User: The target is a DinB family protein from a Chloroflexota bacterium: MIEERKSPLIYHLSSLIFVPIIRASRVLRNAARKGIMPRGGGEMANPESVDEIRSKLETERAKLRAAIADTPRDAMLRPFGDGGWSIKDILAHIAMAEQVNVQFAKLMVAKEAPLQLREFAAAYPDFPGEFELDKFNAWMTERWRVKSLEEILAALNDARADTLAWLATLTPAQLERTGEHAVWGKQSVRGMLRILVIHDKFHRGDIEKRKK

The starting design is a 76-residue minibinder: LNEAAKAMLKSQGVIDLSQFESDFEKIAFIIAVYREEIKSLGLNKEEKKEVLKSILELNGIEVEDDDLDVFVELMR

Co-folded model of the target and the binder:
């Protein structure tokens, strides 16, 4: 347990947890400089209902729980290869990413106009200084690296329960509220929720690789 | 469409995905890189899925059809 807090993995967590966000941000900025901006927010063919999204979130979380149900504690904590993410690290990332993205989606519902990234920063008043994605990722990673496996497992359950309870309150109009996502560009609340479904699924794959 | 995917890989040069431990992160990065080029081709949804699938497979990433649906919609 103490060794996890001092491992080289600690210095990589902020970049590994949000590296696609950081790199994609750079690419998106380059595209914007060329005067080519994505035109998002159009109507999707056959949009998923609240009930369909709920069902997928429940199904993928059940599969995630099943993937770790018989995993011993020492296997949960063991770094993958030389200094890579443990299963605990992946679970922490899943819980943290859900909390952050759901908070962003909640703000999108609260606004009449598309949410800007600066407005998201107001949800994290303890964050020191001006909001910057790399610094935010590092700050969030430090807050999560000190958690025990038991705390992370509880956070997984609580985050999903809160997501599902909140989802049940949404109208179709609220699902279409939008904001500017640092990675995915303009996204609706519906799109953000679909990302959570896939996020569980793909990181379950990462967990399965560690069990081999 | 496989030829379009190969041309896109050549036009962007070699993409270094070794920094990513997760296929989700690799896919997000690939989409960010190729999004505008794929949109410029004037493709319908199924054609966009074929191009994205080809790019992902060339990078050793297999993705189910339902997941491709989601990723293509995220590129809008």
């Amino acid at each position: 347990m103490i060794e996890e807090r001092k491992s080289p993995l600690i210095y990589h967590l902020s970049s590994l947890i949000f590296v696609p966000i950081i790199r994609a941000s750079r690419v998106l900025r380059n595209a914007a400089r060329k005067g080519i901006m994505p035109r998002g927010g159009g109507e999707m063919a056959n949009p998923e209902s609240v009930d369909e999204i709920r069902s997928k979130l429940e199904t993928e979380r059940a599969k995630l729980r099943a993937a770790i149900a018989d995993t011993p504690r020492d296997a949960m904590l063991r770094p993958f290869g030389d200094g890579g993410w443990s299963i605990k690290d992946i679970l922490a990332h899943i819980a943290m990413a859900e909390q952050v993205n759901v908070q962003f989606a909640k703000l999108m519902v609260a606004k009449e106009a598309p949410l800007q990234l600066r407005e998201f920063a107001a949800a994290y008043p303890d964050f020191p200084g001006e909001f910057e994605l790399d610094k935010f990722n590092a700050w969030m990673t430090e807050r999560w690296r000190v958690k025990s496996l038991e705390e992370i497992l509880a956070a997984l359950n609580d985050a999903r329960a809160d997501t599902l309870a909140w989802l049940a309150t949404l109208t179709p109009a609220q699902l279409e509220r939008t904001g500017e996502h640092a990675v995915w560009g303009k996204q609706s609340v519906r799109g953000m929720l679909r990302i959570l479904v896939i996020h569980d699924k793909f990181h379950r794959g990462d967990i399965e690789k560690r069990k081999k | 469409l496989n030829e379009a995917a190969k041309a896109m890989l050549k036009s962007q040069g070699v993409i270094d995905l070794s920094q990513f431990e997760s296929d989700f992160e690799k896919i997000a990065f690939i989409i960010a890189v190729y999004r505008e080029e794929i949109k410029s081709l004037g493709l319908n949804k199924e054609e966009k899925k074929e191009v994205l699938k080809s790019i992902l497979e060339l990078n050793g990433i297999e993705v189910e059809d339902d997941d491709l649906d989601v990723f293509v919609e995220l590129m809008r």

Where do they meet?

Advisor: All structures and binding effects here are computed predictions, not measurements. Binder helices 2 and 4 set Phe24 and Phe71 against a hydrophobic patch formed by target Trp184, Ile198 and Phe202. At its edge, binder Glu21 forms a salt bridge with target Arg210, and binder Glu64 and Asp67 pair with target Lys201.

User: Consider p.Glu21Ala + p.Glu64Phe in the binder. Does it raise, lower or preserve binding?

Advisor: It roughly preserves predicted binding, so the start remains the working design. Both loop positions lose their salt bridges: in a shifted pose, Ala21 rests against target His12 and Phe64 grazes target Lys201. Neither bridge appears essential here.

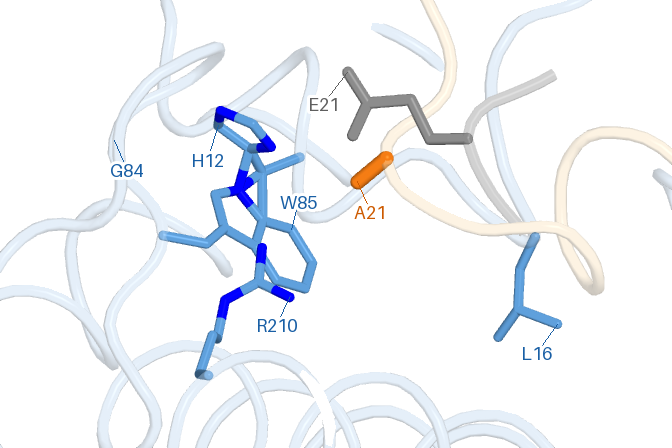
The p.Glu21Ala substitution near target His12, Trp85 and Arg210, with the old side chain gray, the new one orange and target residues blue. Only one of the repeated predictions is pictured each time, with dashes for its possible hydrogen bonds; the text goes by what most predictions agree on, which may be fewer bonds.

User: Does p.Ile27Val + p.Phe71Tyr reduce affinity?

Advisor: Yes, predicted affinity decreases, and the candidate is dropped. In helix 2, the shorter Val27 hardly reaches target Phe202. In helix 4, Tyr71 keeps target Ile198 but loses Trp184 and Phe202. Lost bulk, a hydroxyl in a nonpolar patch, or both could be responsible.

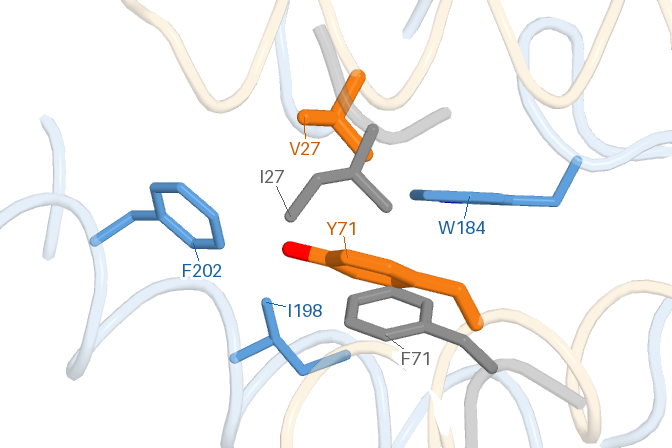
The p.Ile27Val + p.Phe71Tyr substitutions with target Trp184, Ile198 and Phe202.

User: Does p.Asp69Gln + p.Phe71Asn bind less or more avidly than the working design?

Advisor: Far less avidly, by prediction, and no reliable pose emerges. Binder Asp69 has no lasting target contact, whereas Phe71 lies against the hydrophobic patch. Trading that ring for a small polar amide is the likelier cause.

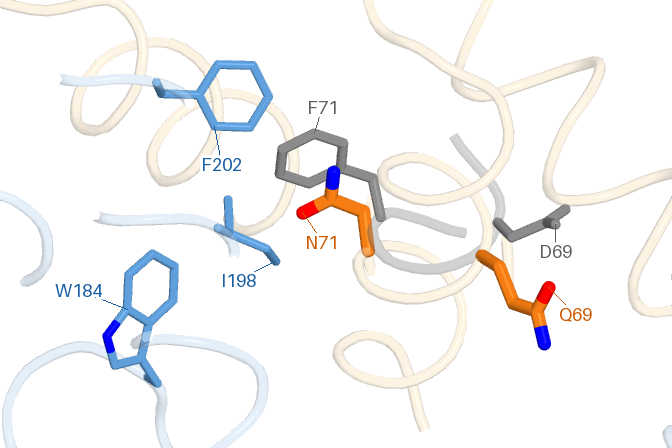
The p.Asp69Gln + p.Phe71Asn substitutions with target Trp184, Ile198 and Phe202.

User: Suppose p.Phe20Ile + p.Asp23Trp is introduced. What happens to binding?

Advisor: It is expected to weaken sharply. Binder loop residue 20 loses its contact with target Val19. Trp23, in helix 2, keeps target Phe202, adds Lys209 and makes a backbone hydrogen bond to Asp206. The pose shifts, so the bulky indole may gain its contacts at the expense of overall fit.

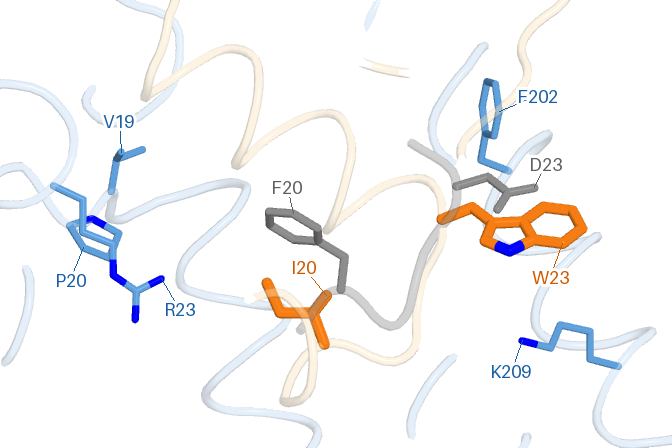
The p.Phe20Ile + p.Asp23Trp substitutions with target Val19, Phe202 and Lys209.

User: Consider p.Phe29Tyr + p.Lys39Arg. Is binding raised, lowered or preserved?

Advisor: Raised, in the prediction, and this becomes the working design. Both positions are in helix 2. Where Phe29 only brushes target Ala24, Tyr29 settles against target Val19 and Pro20 in a shifted pose. Binder residue 39 loses a faint contact with target Pro38. Aromatic rings suit proline surfaces, which may help, but neither substitution is tested alone.

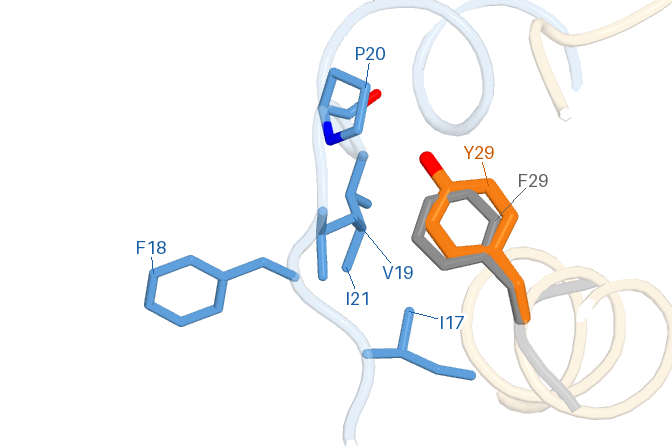
The p.Phe29Tyr substitution near target Val19 and Pro20, with the old binder laid onto the new pose.

User: Does p.Phe24Arg + p.Val70Phe reduce affinity?

Advisor: Yes, computed affinity falls steeply, with no dependable pose. Binder Phe24 nestles among target Trp184, Ile198, His199 and Phe202, where arginine would probably bury a charge. Binder Val70 already touches target Ile198, so phenylalanine could also crowd helix 4.

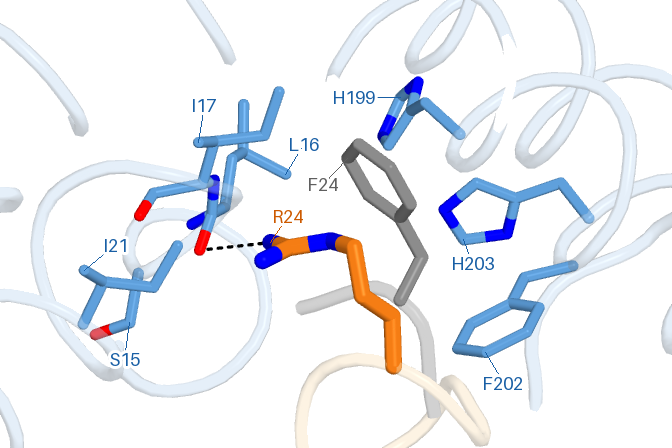
The p.Phe24Arg substitution with target His199, Phe202 and His203.

User: Does p.Ser22Arg + p.Leu74Val bind less or more avidly than the working design?

Advisor: More avidly, as modelled, and both substitutions carry forward. Binder loop residue 22 goes from skimming target His203 and Asp206 to lying against Trp85 and Asp206, though near the like charge of target Arg210. Val74 keeps leucine's contacts with target Trp184, Gly191 and Ile195 and its backbone hydrogen bond to Gln187, which it now also presses against.

Binder Phe24, Val70 and Phe71 all gain target Ile195, while binder Glu21 loses a hydrogen bond to the backbone of target Trp85. The smaller valine may let helix 4 seat more closely.

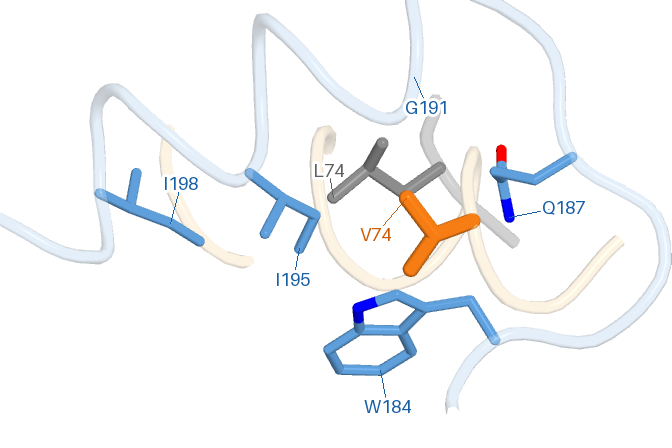
The p.Leu74Val substitution with target Trp184, Gln187, Gly191 and Ile195.

User: Suppose the binder takes p.Phe24Ala + p.Phe71Tyr. What happens?

Advisor: Predicted binding weakens greatly, and the pose becomes uncertain. Both original rings contact target Ile195, Ile198 and Phe202. Alanine presumably leaves a cavity, while tyrosine brings a polar group into the same patch.

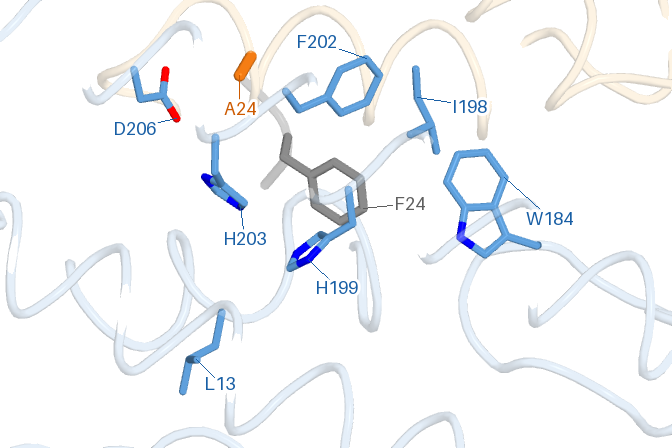
The p.Phe24Ala substitution with target Trp184, Ile198, His199 and Phe202.

User: Consider p.Arg22Ser + p.Tyr29Phe. Does it raise, lower or preserve binding?

Advisor: It roughly preserves computed binding, and the working design keeps Arg22 and Tyr29. Ser22 trades arginine's packing for a hydrogen bond to target Asp206, and either ring at binder position 29 meets target Pro20. Since these reversions together cost little, the earlier gains may owe more to binder Val74 or Arg39.

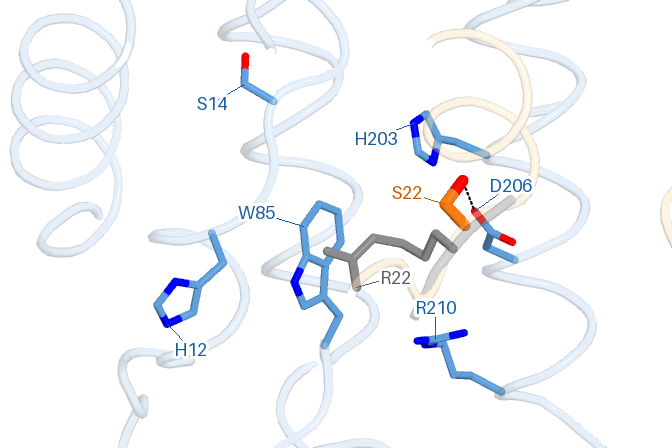
The p.Arg22Ser substitution with target Trp85, Asp206 and Arg210.

User: Does p.Glu21Trp + p.Leu43Ser reduce affinity?

Advisor: Yes, modelled affinity decreases. Trp21 replaces the salt bridge with packing against target Asp82, Trp85, Asp206 and Arg210. Binder loop residue 43 goes from grazing target Arg39 to hydrogen bonding with the backbone of target Gly41. However, binder Phe24 loses target Ile195 and binder Tyr29 loses target Pro20, which may outweigh these additions.

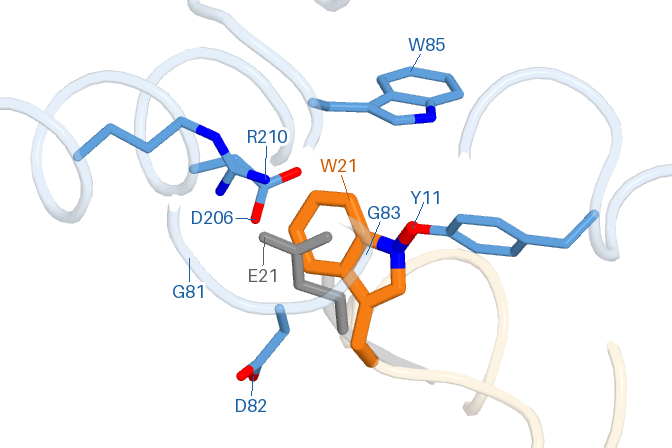
The p.Glu21Trp substitution with target Asp82, Trp85, Asp206 and Arg210.

User: Does p.Glu21Asp + p.Glu25Gln bind less or more avidly?

Advisor: Much less avidly, by prediction. Asp21 keeps the bridge to target Arg210 and adds hydrogen bonds to it and to the backbone of target Trp85. In helix 2, Gln25 loses glutamate's light contacts with target His93 and His203. Binder Asp23 leaves target Phe202 and approaches the like-charged Asp206, and binder Phe24 and Tyr29 lose target Ile195 and Pro20, respectively. The new polar contacts apparently cannot repay the lost packing.

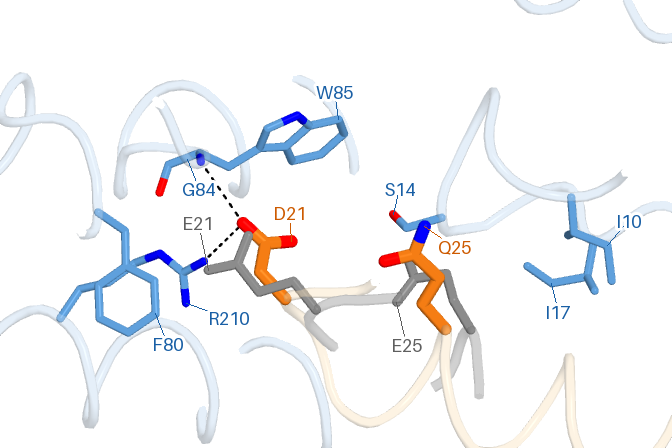
The p.Glu21Asp + p.Glu25Gln substitutions with target Ser14, Trp85 and Arg210.

User: Suppose p.Tyr34Met + p.Arg76Gln is introduced. What happens to binding?

Advisor: It is predicted to improve, making this the working design. Neither side chain at position 34, in helix 2, holds a target contact, and the binder's last residue loses its slight touch on target Gln187 and Ser188. The pose shifts and binder Tyr29 loosens from target Pro20. These contacts do not explain the gain.

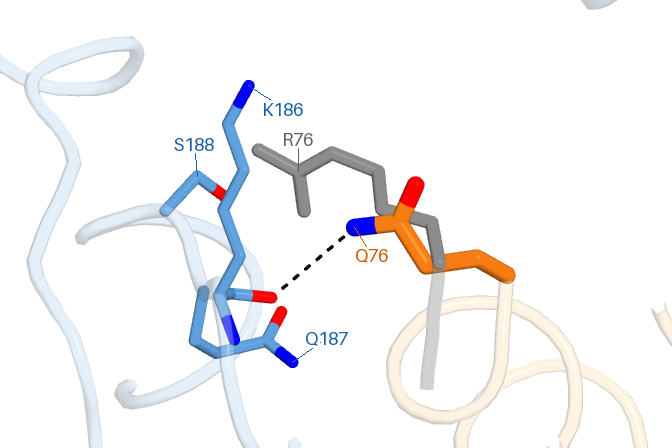
The p.Arg76Gln substitution with target Lys186, Gln187 and Ser188.

User: Consider p.Asp67Tyr + p.Glu73Tyr. Is binding raised, lowered or preserved?

Advisor: Greatly lowered, in the prediction. These helix 4 acids form salt bridges, Asp67 with target Lys201 and Glu73 with target Arg190 and Arg194. Tyr67 merely leans on target Lys201, losing Ile198 and Phe202, while Tyr73 meets target Met44, Gly191 and Arg194. Binder Ile31 also loses target Trp184. Neutral rings seem poor replacements for acids along this basic stretch.

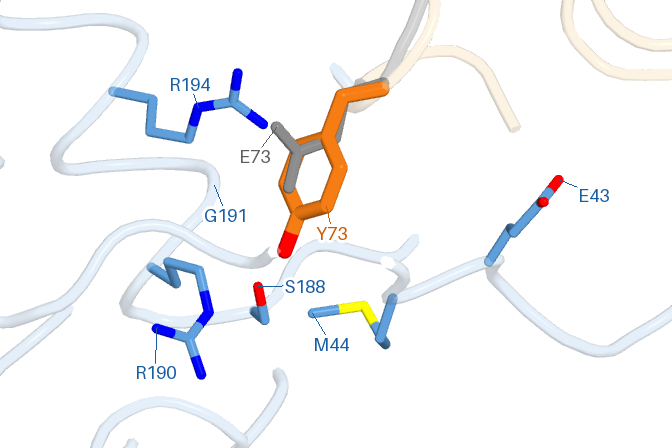
The p.Glu73Tyr substitution near target Met44, Arg190 and Arg194, with the old binder laid onto the new pose.

User: Does p.Glu25Asp + p.Arg35Thr reduce affinity?

Advisor: Yes, predicted affinity drops sharply. Asp25 grazes target Leu13 instead of His12, His93 and His203. Further along helix 2, Thr35 touches target Leu28 and lacks arginine's hydrogen bond to the backbone of target Trp184. Binder Phe71 loses target Trp184, and both central phenylalanines lose target Ile195. The longer original side chains may help hold the binder in position.

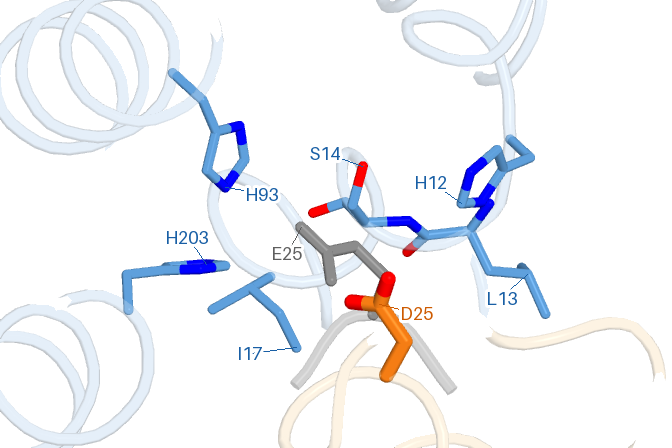
The p.Glu25Asp substitution with target His12, Leu13, His93 and His203.

User: Does p.Glu25Gln + p.Lys45Ala bind less or more avidly than the working design?

Advisor: Less avidly, as computed. Gln25 leaves the target histidines for a hydrogen bond to the backbone of target Leu13. In helix 3, Ala45 skims target Gly41 and Gly42, where lysine has no stable contact. Glutamate's charge may suit the histidine cluster, although such faint contacts are weak evidence.

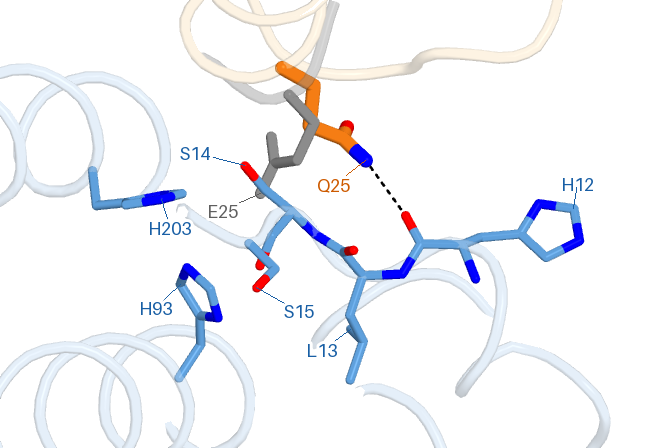
The p.Glu25Gln substitution with target His12, Leu13, His93 and His203.

User: Suppose the binder takes p.Glu25Met + p.Tyr29Phe. What happens?

Advisor: Binding is expected to weaken greatly. Met25 loses the histidine contacts, and Phe29 moves from the fringe of target Val19 and Pro20 onto Ile17. Binder Val33 gains target Ile21, but binder Asp23 loses target Phe202, and binder Val70 and Phe71 lose target Ile195. Since an earlier candidate tolerates Phe29, losing Glu25 is the stronger suspect.

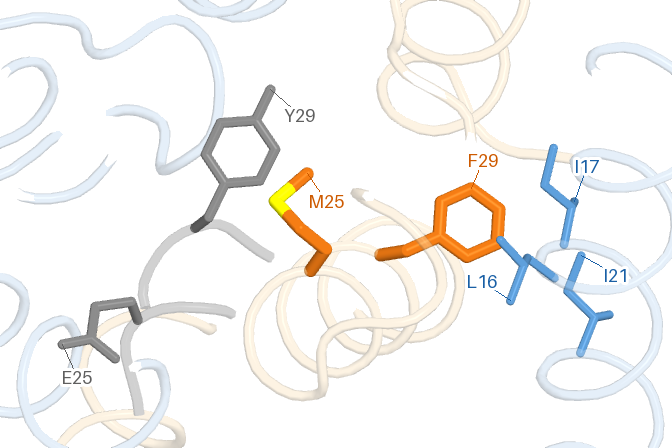
The p.Glu25Met + p.Tyr29Phe substitutions near target Leu16, Ile17 and Ile21, with the old binder laid onto the new pose.

User: Consider p.Glu21Arg + p.Leu41Ala. Does it raise, lower or preserve binding?

Advisor: It lowers predicted binding. Arg21 gives up the bridge to target Arg210 and only brushes target Tyr11 and Asp82, although binder Arg35 gains a hydrogen bond to the backbone of target Lys186. Position 41, in helix 2, has no lasting target contact either way. Because an earlier candidate tolerates Ala21, charge repulsion or an effect of Ala41 on the binder's fold may matter more than the missing bridge.

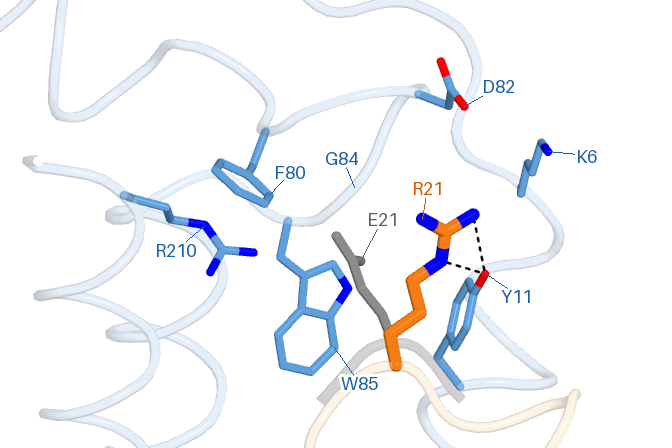
The p.Glu21Arg substitution with target Tyr11, Asp82 and Arg210.

User: Which design is best overall?

Advisor: The working design carrying p.Ser22Arg + p.Phe29Tyr + p.Tyr34Met + p.Lys39Arg + p.Leu74Val + p.Arg76Gln. It is predicted to bind far better than the start, with a confidently modelled interface.

Its sequence is: LNEAAKAMLKSQGVIDLSQFERDFEKIAYIIAVMREEIRSLGLNKEEKKEVLKSILELNGIEVEDDDLDVFVEVMQ

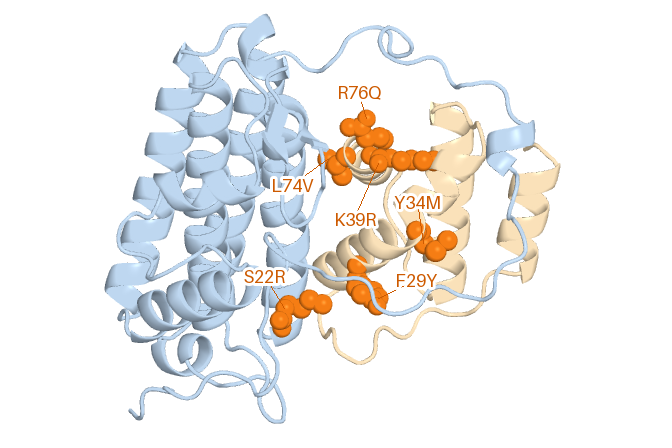
The whole final complex, with the target pale blue, the binder pale orange and side chains that differ from the start as orange spheres.

User: What does this target want from a binder?

Advisor: The predictions favor a hydrophobic centre, with binder Phe24 and Phe71 covering target Trp184, Ile195, Ile198 and Phe202, supported by binder Ile27, Ile31, Val70 and a compact Val74. Around it, they favor acids at binder positions 67 and 73, facing target Lys201, Arg190 and Arg194. They also favor keeping binder Glu25 near the target histidines and binder Arg35 within reach of the backbone of target Trp184. Binder positions 22, 29 and 64 appear more tolerant.

Because the substitutions come in pairs, each assignment is an inference. The predictions argue against small or polar replacements for the central rings, aromatics in place of binder Asp23, Asp67 or Glu73, and bulky or positive residues at binder position 21. Above all, they disfavor new contacts at the rim that cost packing at the centre.